The target was a bacterial gamma-glutamylcyclotransferase family protein.

Target sequence: MKELVFVYGSLRRGQSHHPLLRHAKYLGAHKTEPCYTMFGMGPFPAITDGGSTAIIGEVFAVDGRTLSRLDEFEDCPAEYFRRRIVTPFGKAWVYVYRYAPKAAVIPTGDWCDR

Starting minibinder: QETQRERRQRILEAEAKGEIPEGYSDYYSDEELETLKKLVKHHEKMIKENSKNSFLVKTYKRWIKVLKKIIKENED

Structure prediction before any mutation:
Amino acid sequence: MKELVFVYGSLRRGQSHHPLLRHAKYLGAHKTEPCYTMFGMGPFPAITDGGSTAIIGEVFAVDGRTLSRLDEFEDCPAEYFRRRIVTPFGKAWVYVYRYAPKAAVIPTGDWCDR
Amino acid sequence: QETQRERRQRILEAEAKGEIPEGYSDYYSDEELETLKKLVKHHEKMIKENSKNSFLVKTYKRWIKVLKKIIKENED
């Protein structure tokens, strides 16, 4: 069974951890509703619920094994939780940080144009 | 049950025929595995450079664990 995942940080195409998705089918770019905040956590971003920023990201179709790897990669459910969002490609999982990070805000919502 | 080597061979044969078999998302070429190994080394360096930042150390260690698991699964 294929699942959709929306990625917005180091998993995006051209980013350091994209190899974890190298065989996943790329479906397209997407901009979320403007209801998040993006933080720079150092070499990677995190988003939190609340705020007025739309998040720029990419949607991939992944299998269950890849979804499990992403859960481990994000330390889900301990550090991040995932929830479904609507995209033009269908409902996709997005990883949302559980805590209020002490980090700089990225007001563009785009890790790759920050 | 299919061994990791048998799975890799099945994927290579399917790619030669233009097919995508079940489990394809787990296959990595030797070049791709080398990229993952370089990323592990990078994260190990980052741990040393950020040794006083426990959050970053924990994050890099978690990432290394995930990457090494993929590498091990593909080095049958």
């Amino acid at each position: 069974m294929k699942e959709l995942v929306f990625v917005y940080g180091s998993l995006r195409r051209g980013q350091s951890h994209h190899p974890l998705l190298r065989h996943a089918k790329y479906l397209g770019a997407h901009k979320t509703e403007p209801c998040y905040t993006m933080f720079g956590m150092g070499p990677f971003p995190a988003i939190t619920d609340g705020g007025s920023t739309a998040i720029i990201g990419e949607v991939f179709a992944v299998d269950g094994r890849t979804l499990s790897r992403l859960d481990e990669f994000e330390d889900c459910p301990a550090e991040y939780f995932r929830r479904r969002i609507v995209t033009p490609f269908g409902k996709a999982w997005v990883y949302v940080y559980r805590y209020a990070p002490k980090a700089a805000v990225i007001p563009t919502g785009d890790w790759c144009d920050r | 049950q299919e061994t990791q080597r048998e799975r890799r061979q099945r994927i290579l044969e399917a790619e030669a025929k233009g097919e995508i078999p079940e489990g394809y998302s787990d296959y990595y070429s030797d070049e791709e595995l080398e990229t993952l190994k370089k990323l592990v080394k990078h994260h190990e360096k980052m741990i040393k450079e950020n040794s006083k930042n426990s959050f970053l150390v924990k994050t890099y260690k978690r990432w290394i664990k995930v990457l090494k698991k993929i590498i091990k699964e593909n080095e049958d």

Every statement about binding here rests on a predicted score for the interface, and the structures too were computed rather than measured.

The first variant combined F55K and E73Y in binder helix 3. F55 had rested against target M41 and F44, and E73 had formed a salt bridge with target R69. The modelled interaction got stronger, and this variant became the parent. K55 made a salt bridge with target E79 and a hydrogen bond to target Y97, while Y73 found no lasting partner. The lysine's polar contacts were the likelier benefit, though neither substitution was tested alone.

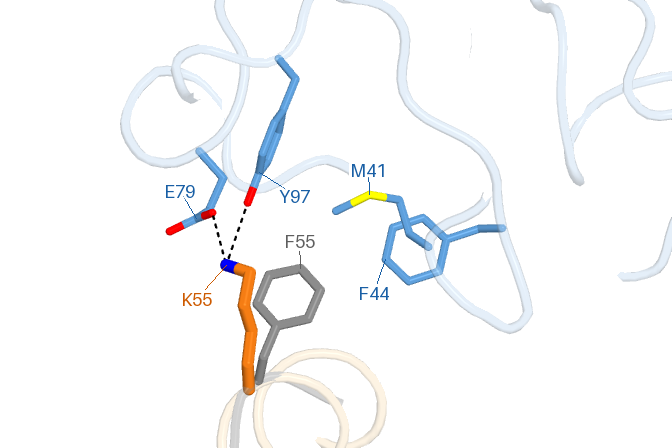
F55K, with the old side chain gray, the new one orange, and target M41, F44, E79 and Y97 blue. Each close-up shows one of several predicted models, with close polar atoms joined by dashes; the discussion ignores those that don't recur across predictions.

E32F and Y60Q replaced a helix 2 glutamate paired with target R22 and a helix 3 tyrosine lying against target P43. Predicted affinity fell sharply. The binder could not be placed reliably, perhaps because a charge pair and a ring contact were given up together.

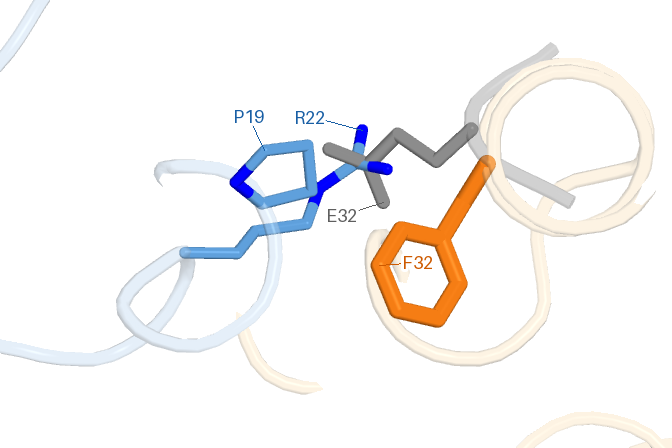
E32F beside target P19 and R22.

The next variant carried K17R, S25L, D26Y and V66I. K17 had no regular partner, loop residue S25 contacted target H23, D63 and R69, D26 bridged to target R65 and R69, and V66 lay against target R69 and E72. The calculation strongly disfavored it. Y26 hydrogen-bonded to target D63 and T66, and I66 reached target F73, but L25 only grazed target R65. Losing the loop's original polar contacts may have outweighed the gains.

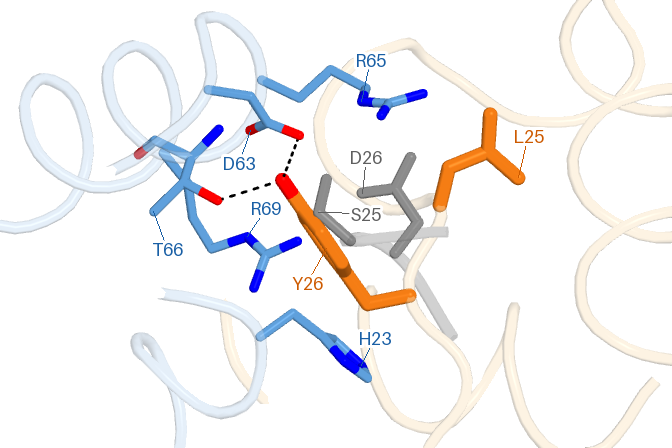
D26Y and S25L near target H23, D63, R65, T66 and R69.

L39Y and Y60F altered a helix 2 leucine set against target S16 and H17, and the tyrosine beside target P43. By the score, the result was far inferior. F60 still met the proline, but Y39 retained only target S16, and binder L56 shifted from target P43 to F44. Tyrosine may have been too bulky for the space beside the histidine.

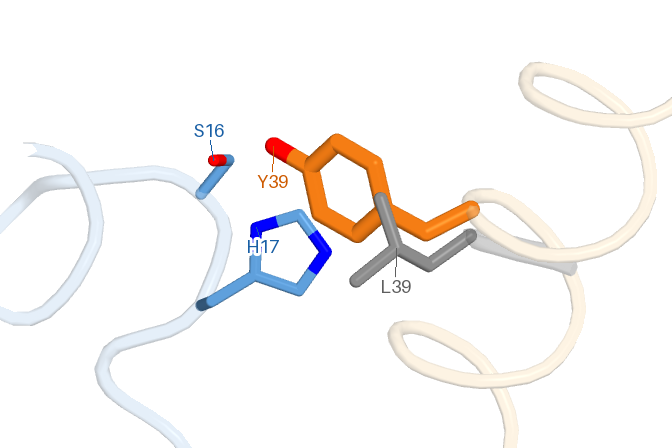
L39Y with target S16 and H17.

L12R, D26N, R62A and W63N came together. L12 had no steady contact, and D26 paired with target R65 and R69. R62 and W63 both hydrogen-bonded to the backbone of target F73, with R62 also touching target D75 and W63 nestled among target H17, P43, F44 and F73. The modelled interaction became much weaker. No dependable binding mode emerged, plausibly because two large, central side chains had been cut down.

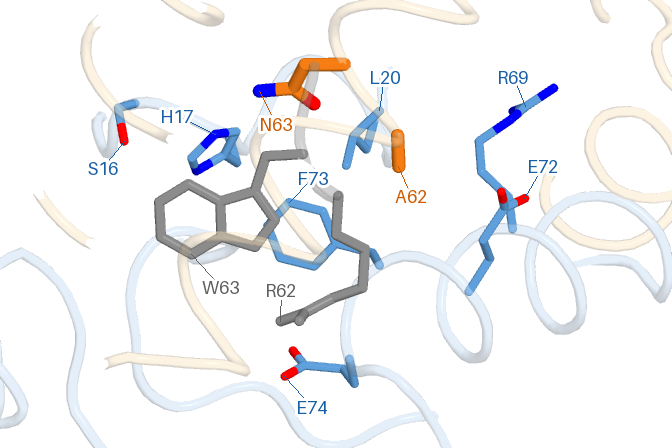
W63N and R62A, overlaid on the parent's pose, near target H17, L20, E72 and F73.

K55R and L67G changed the lysine engaging target E79 and Y97 and a leucine that brushed target L20. Predicted affinity dropped steeply. R55 kept the charge but turned to target M41, abandoning both earlier partners. G67 made no lasting contact, and glycine may also have destabilized helix 3.

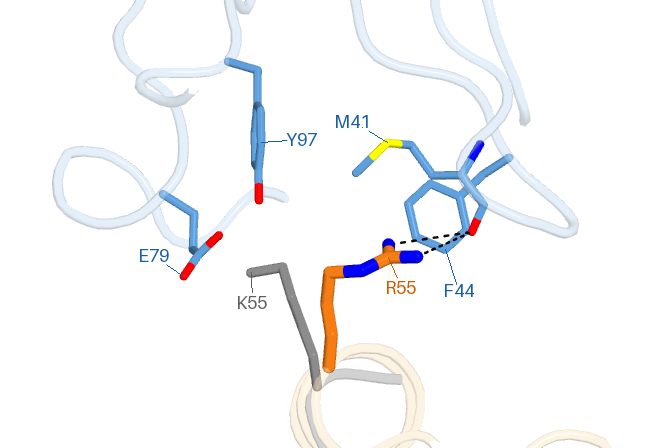
K55R among target M41, F44, E79 and Y97.

Another variant joined S25E, N53S, K55H and V66I. S25 had contacted target H23, D63 and R69, K55 target E79 and Y97, and V66 target R69 and E72; N53 had no partner. The score was essentially unchanged, and the parent was kept. H55 held its neighbors only faintly, whereas E25 gained a salt bridge to target K2 and I66 added target F73. Gains and losses may have cancelled.

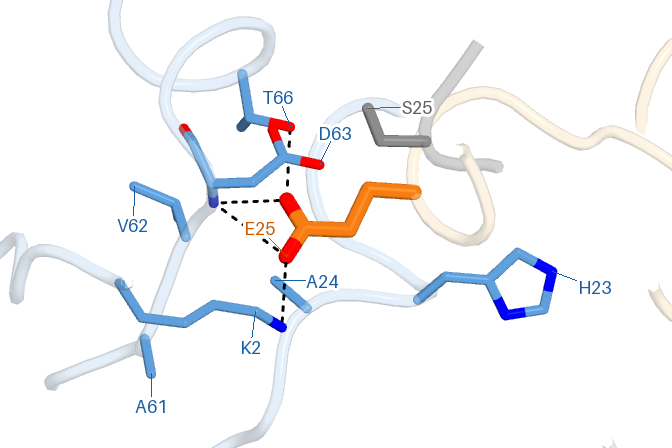
S25E near target K2, A24, V62, D63 and T66.

Y24W and I70F enlarged a loop residue hydrogen-bonded to the backbone of target H23 and a helix 3 residue touching target R69. The calculation disfavored the pair. F70 reached target L20 as well, but the binder shifted, W24 lost hold of the histidine, and S25 lost its hydrogen bonds. The larger rings probably fitted the original arrangement poorly.

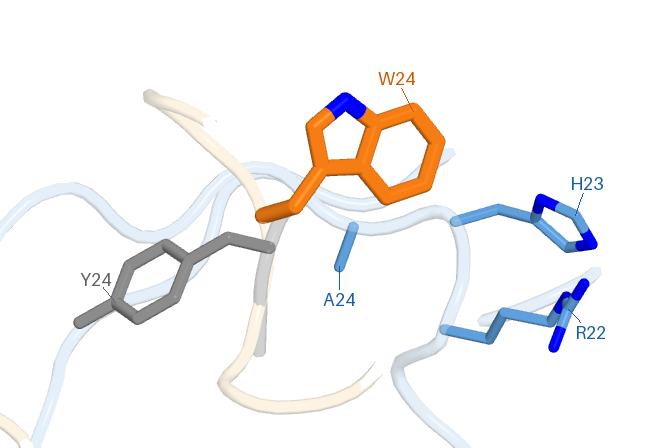
Y24W near target R22, H23 and A24, with the parent overlaid on the new pose.

E32K, L56F, R62N and K65R were introduced at once. E32 had paired with target R22, L56 touched target P43, R62 engaged target F73 and D75, and K65 skimmed target E72. This variant was far inferior by the score. Its placement was uncertain, and repulsion between K32 and target R22 was one possible cause among several.

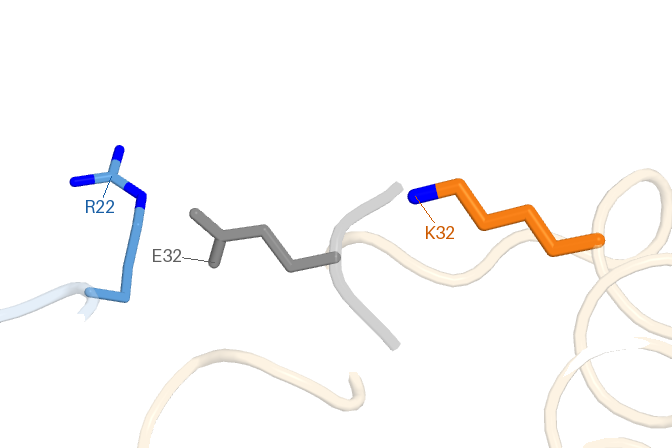
E32K beside target R22, overlaid on the parent's pose.

S25N alone replaced the serine that touched target H23 and hydrogen-bonded to target D63 and R69. The modelled interaction got weaker. N25 bonded instead to target T66 and the backbone of target A24, apparently a poorer arrangement in this parent's loop.

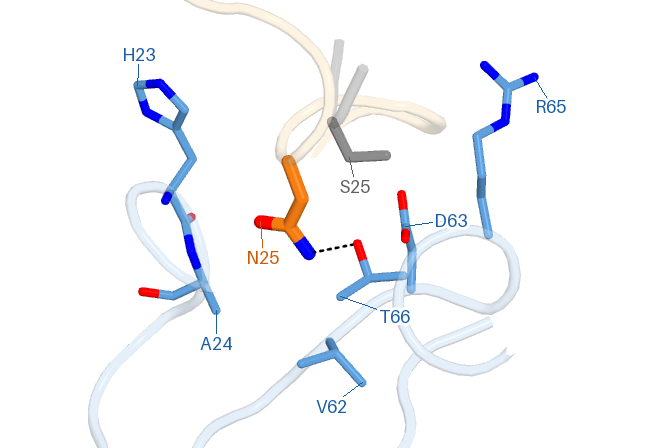
S25N with target H23, A24, D63 and T66.

Q4K changed a helix 1 residue with no regular target contact. Predicted affinity stayed about level, and the substitution was not retained. The lysine found no partner either, consistent with a position outside the interface.

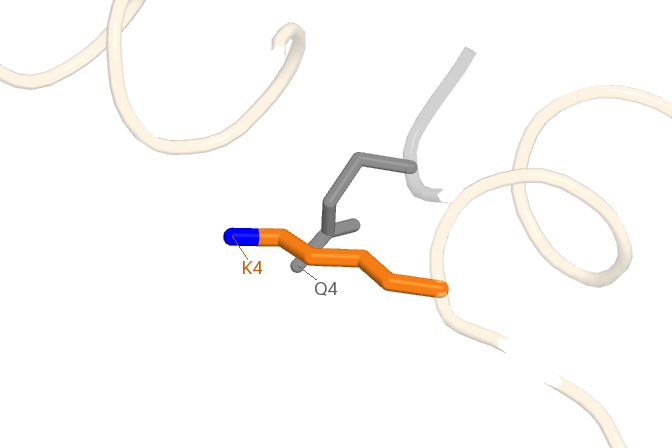
Q4K, with no target residue near enough to draw.

Y27F, Y28H, R62K and K65R followed. Y27 bonded through its backbone to target H23, while Y28 bonded to the backbone of target P19 and lay against target R22 and H23. R62 engaged target F73 and D75, and K65 was just within reach of target E72. The variant was heavily disfavored by the calculation. F27 preserved its bond and R65 gained a salt bridge, but H28 made only faint contact and K62 lost the bond to target F73. Similar side chains seemingly lacked the right reach at 28 and 62.

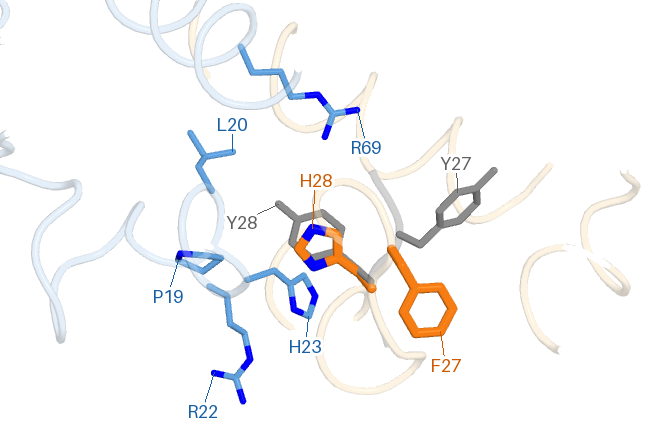
Y28H and Y27F near target P19, R22 and H23.

Y60V, R62Y, V66L and L67I all lay in helix 3. Y60 had met target P43, R62 target F73 and D75, V66 target R69 and E72, and L67, lightly, target L20. A large fall in predicted affinity resulted. V60 and I67 lost contact, L66 traded target R69 for F73, and Y62 bonded to the backbone of target E72 instead. Removing the positive charge beside target D75 may have contributed.

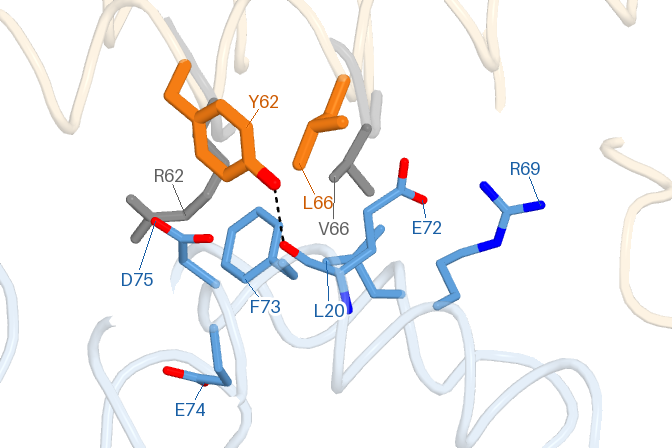
R62Y and V66L near target R69, E72, F73 and D75.

E15L and R62V replaced a helix 1 glutamate that grazed target H23 and the arginine at target F73 and D75. The modelled interaction weakened greatly. No reliable pose was found. Because E15 contributed little contact, the likelier cause was valine, which cannot supply arginine's charge or side-chain hydrogen bonds.

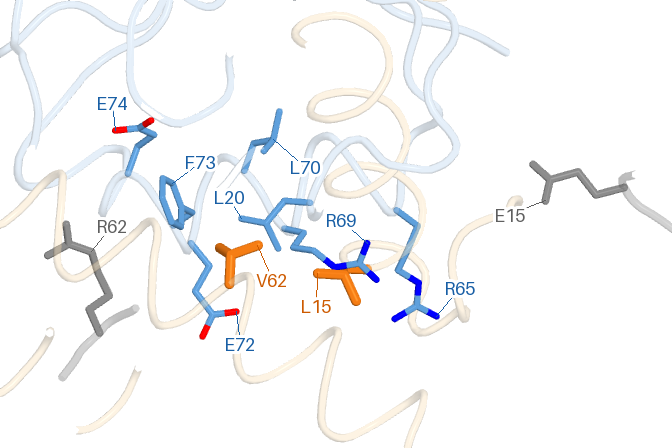
R62V and E15L, overlaid on the parent's pose, with target R69, E72 and F73.

S25N, D26R, E49K and Y73E were then combined. S25 had contacted target H23, D63 and R69, and D26 had bridged to target R65 and R69; E49 and Y73 had no steady partners. The variant was superior by the score and became the parent. The restored E73 bridged to both target arginines, R62 gained a salt bridge to target D75, and binder E22 paired with target K2. N25 made only light contact, and R26 lay against target R65 despite their like charges. E73 may have taken over the role of D26. Since S25N had been disfavored alone, its effect was either offset or dependent on its neighbors.

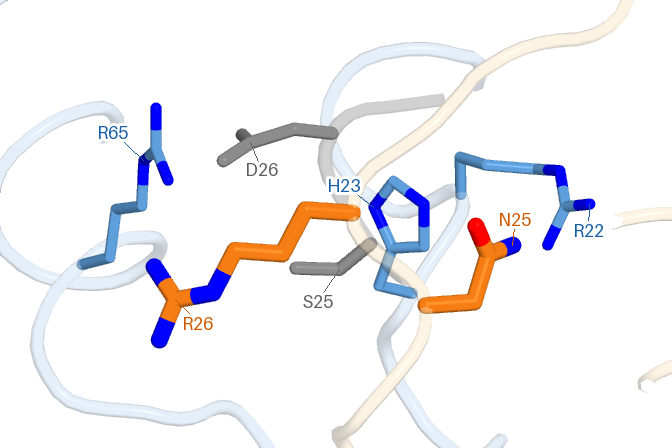
S25N and D26R near target R22, H23 and R65, with the previous parent overlaid on the new pose.

W63Y exchanged the tryptophan surrounded by target H17, P43, F44 and F73. The calculation showed no clear preference, so W63 stayed. Y63 lost the proline contact and the backbone hydrogen bond but kept the other ring contacts, while Y60 touched target P43. A smaller aromatic residue seemed sufficient.

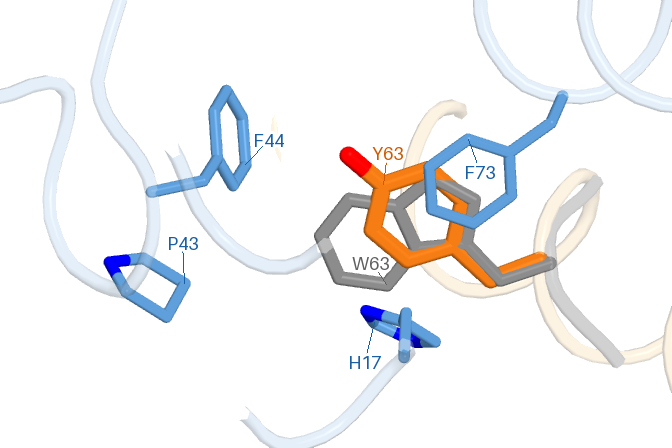
W63Y among target H17, P43, F44 and F73.

I20L changed a binder loop residue that had no lasting contact with the target. Predicted affinity rose, and the substitution was carried forward. The leucine made no steady contact either, so the contacts did not explain the gain.

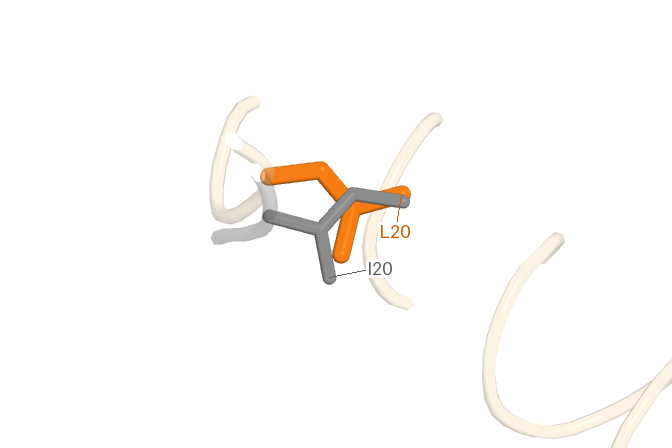
I20L, with no target residue within drawing range.

R26D reverted the loop arginine lying against target R65. The modelled interaction became weaker. D26 did not recover its earlier salt bridges and instead sat near the like charge of target D63. That repulsion and the lost contact may explain why a seemingly complementary charge did not help.

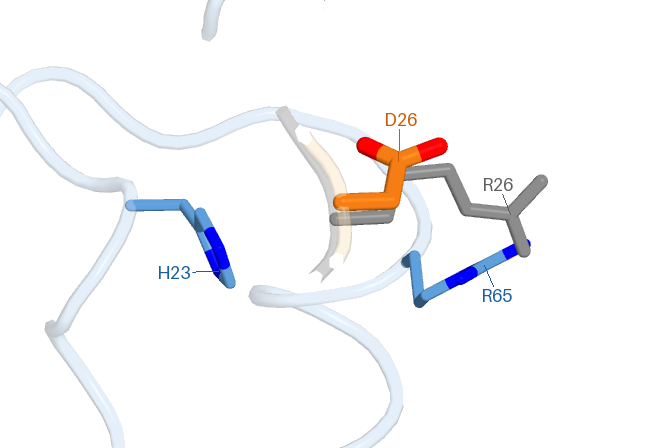
R26D with target H23 and R65.

N25L, R26F, Y27D and K69E altered the loop and helix 3. N25 and Y27 had contacted target H23, R26 touched target R65, and K69 paired with target E72. The score ranked this variant far below the parent. F26 moved onto target R22 and H23, E15 lost its salt bridge to target R22, and E69 faced the like-charged target E72. Both loop rearrangement and repulsion could have been responsible.

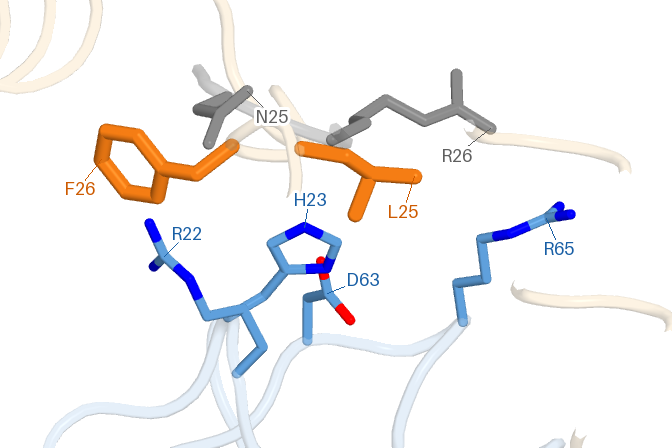
R26F and N25L near target R22, H23, D63 and R65.

The best design overall was the I20L variant, which also carried S25N, D26R, E49K and F55K relative to the start. It was far superior to the starting design by the score, and its predicted interface was confident.

Final sequence: QETQRERRQRILEAEAKGELPEGYNRYYSDEELETLKKLVKHHEKMIKKNSKNSKLVKTYKRWIKVLKKIIKENED

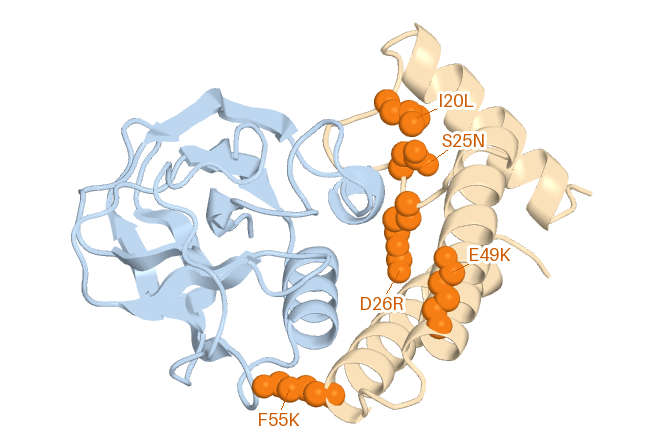
The final complex, with the target pale blue, the binder pale orange, and side chains differing from the start as orange spheres.

The predictions favored an aromatic residue at binder position 63, tryptophan or tyrosine, among target H17, F44 and F73. Around it, the best design placed L36 against target P19, L39 and H43 at target H17, L56 and T59 at target P43 and F44, and V66 and I70 near target R69. Y28 supplied both a ring against target R22 and H23 and a hydrogen bond to the backbone of target P19.

Complementary charges surrounded this center: binder K55 for target E79, R62 for target D75, K69 for target E72, E15 and E32 for target R22, and E73 for target R69. Every variant that replaced R62, E32 or Y60 was strongly disfavored, although each carried other substitutions too. The predictions also argued against extra bulk at 24 or 39, glycine within helix 3, and reversing a paired charge. In the loop, preferences appeared to depend on context: with E73 present, arginine was favored over aspartate at 26, even beside a target arginine.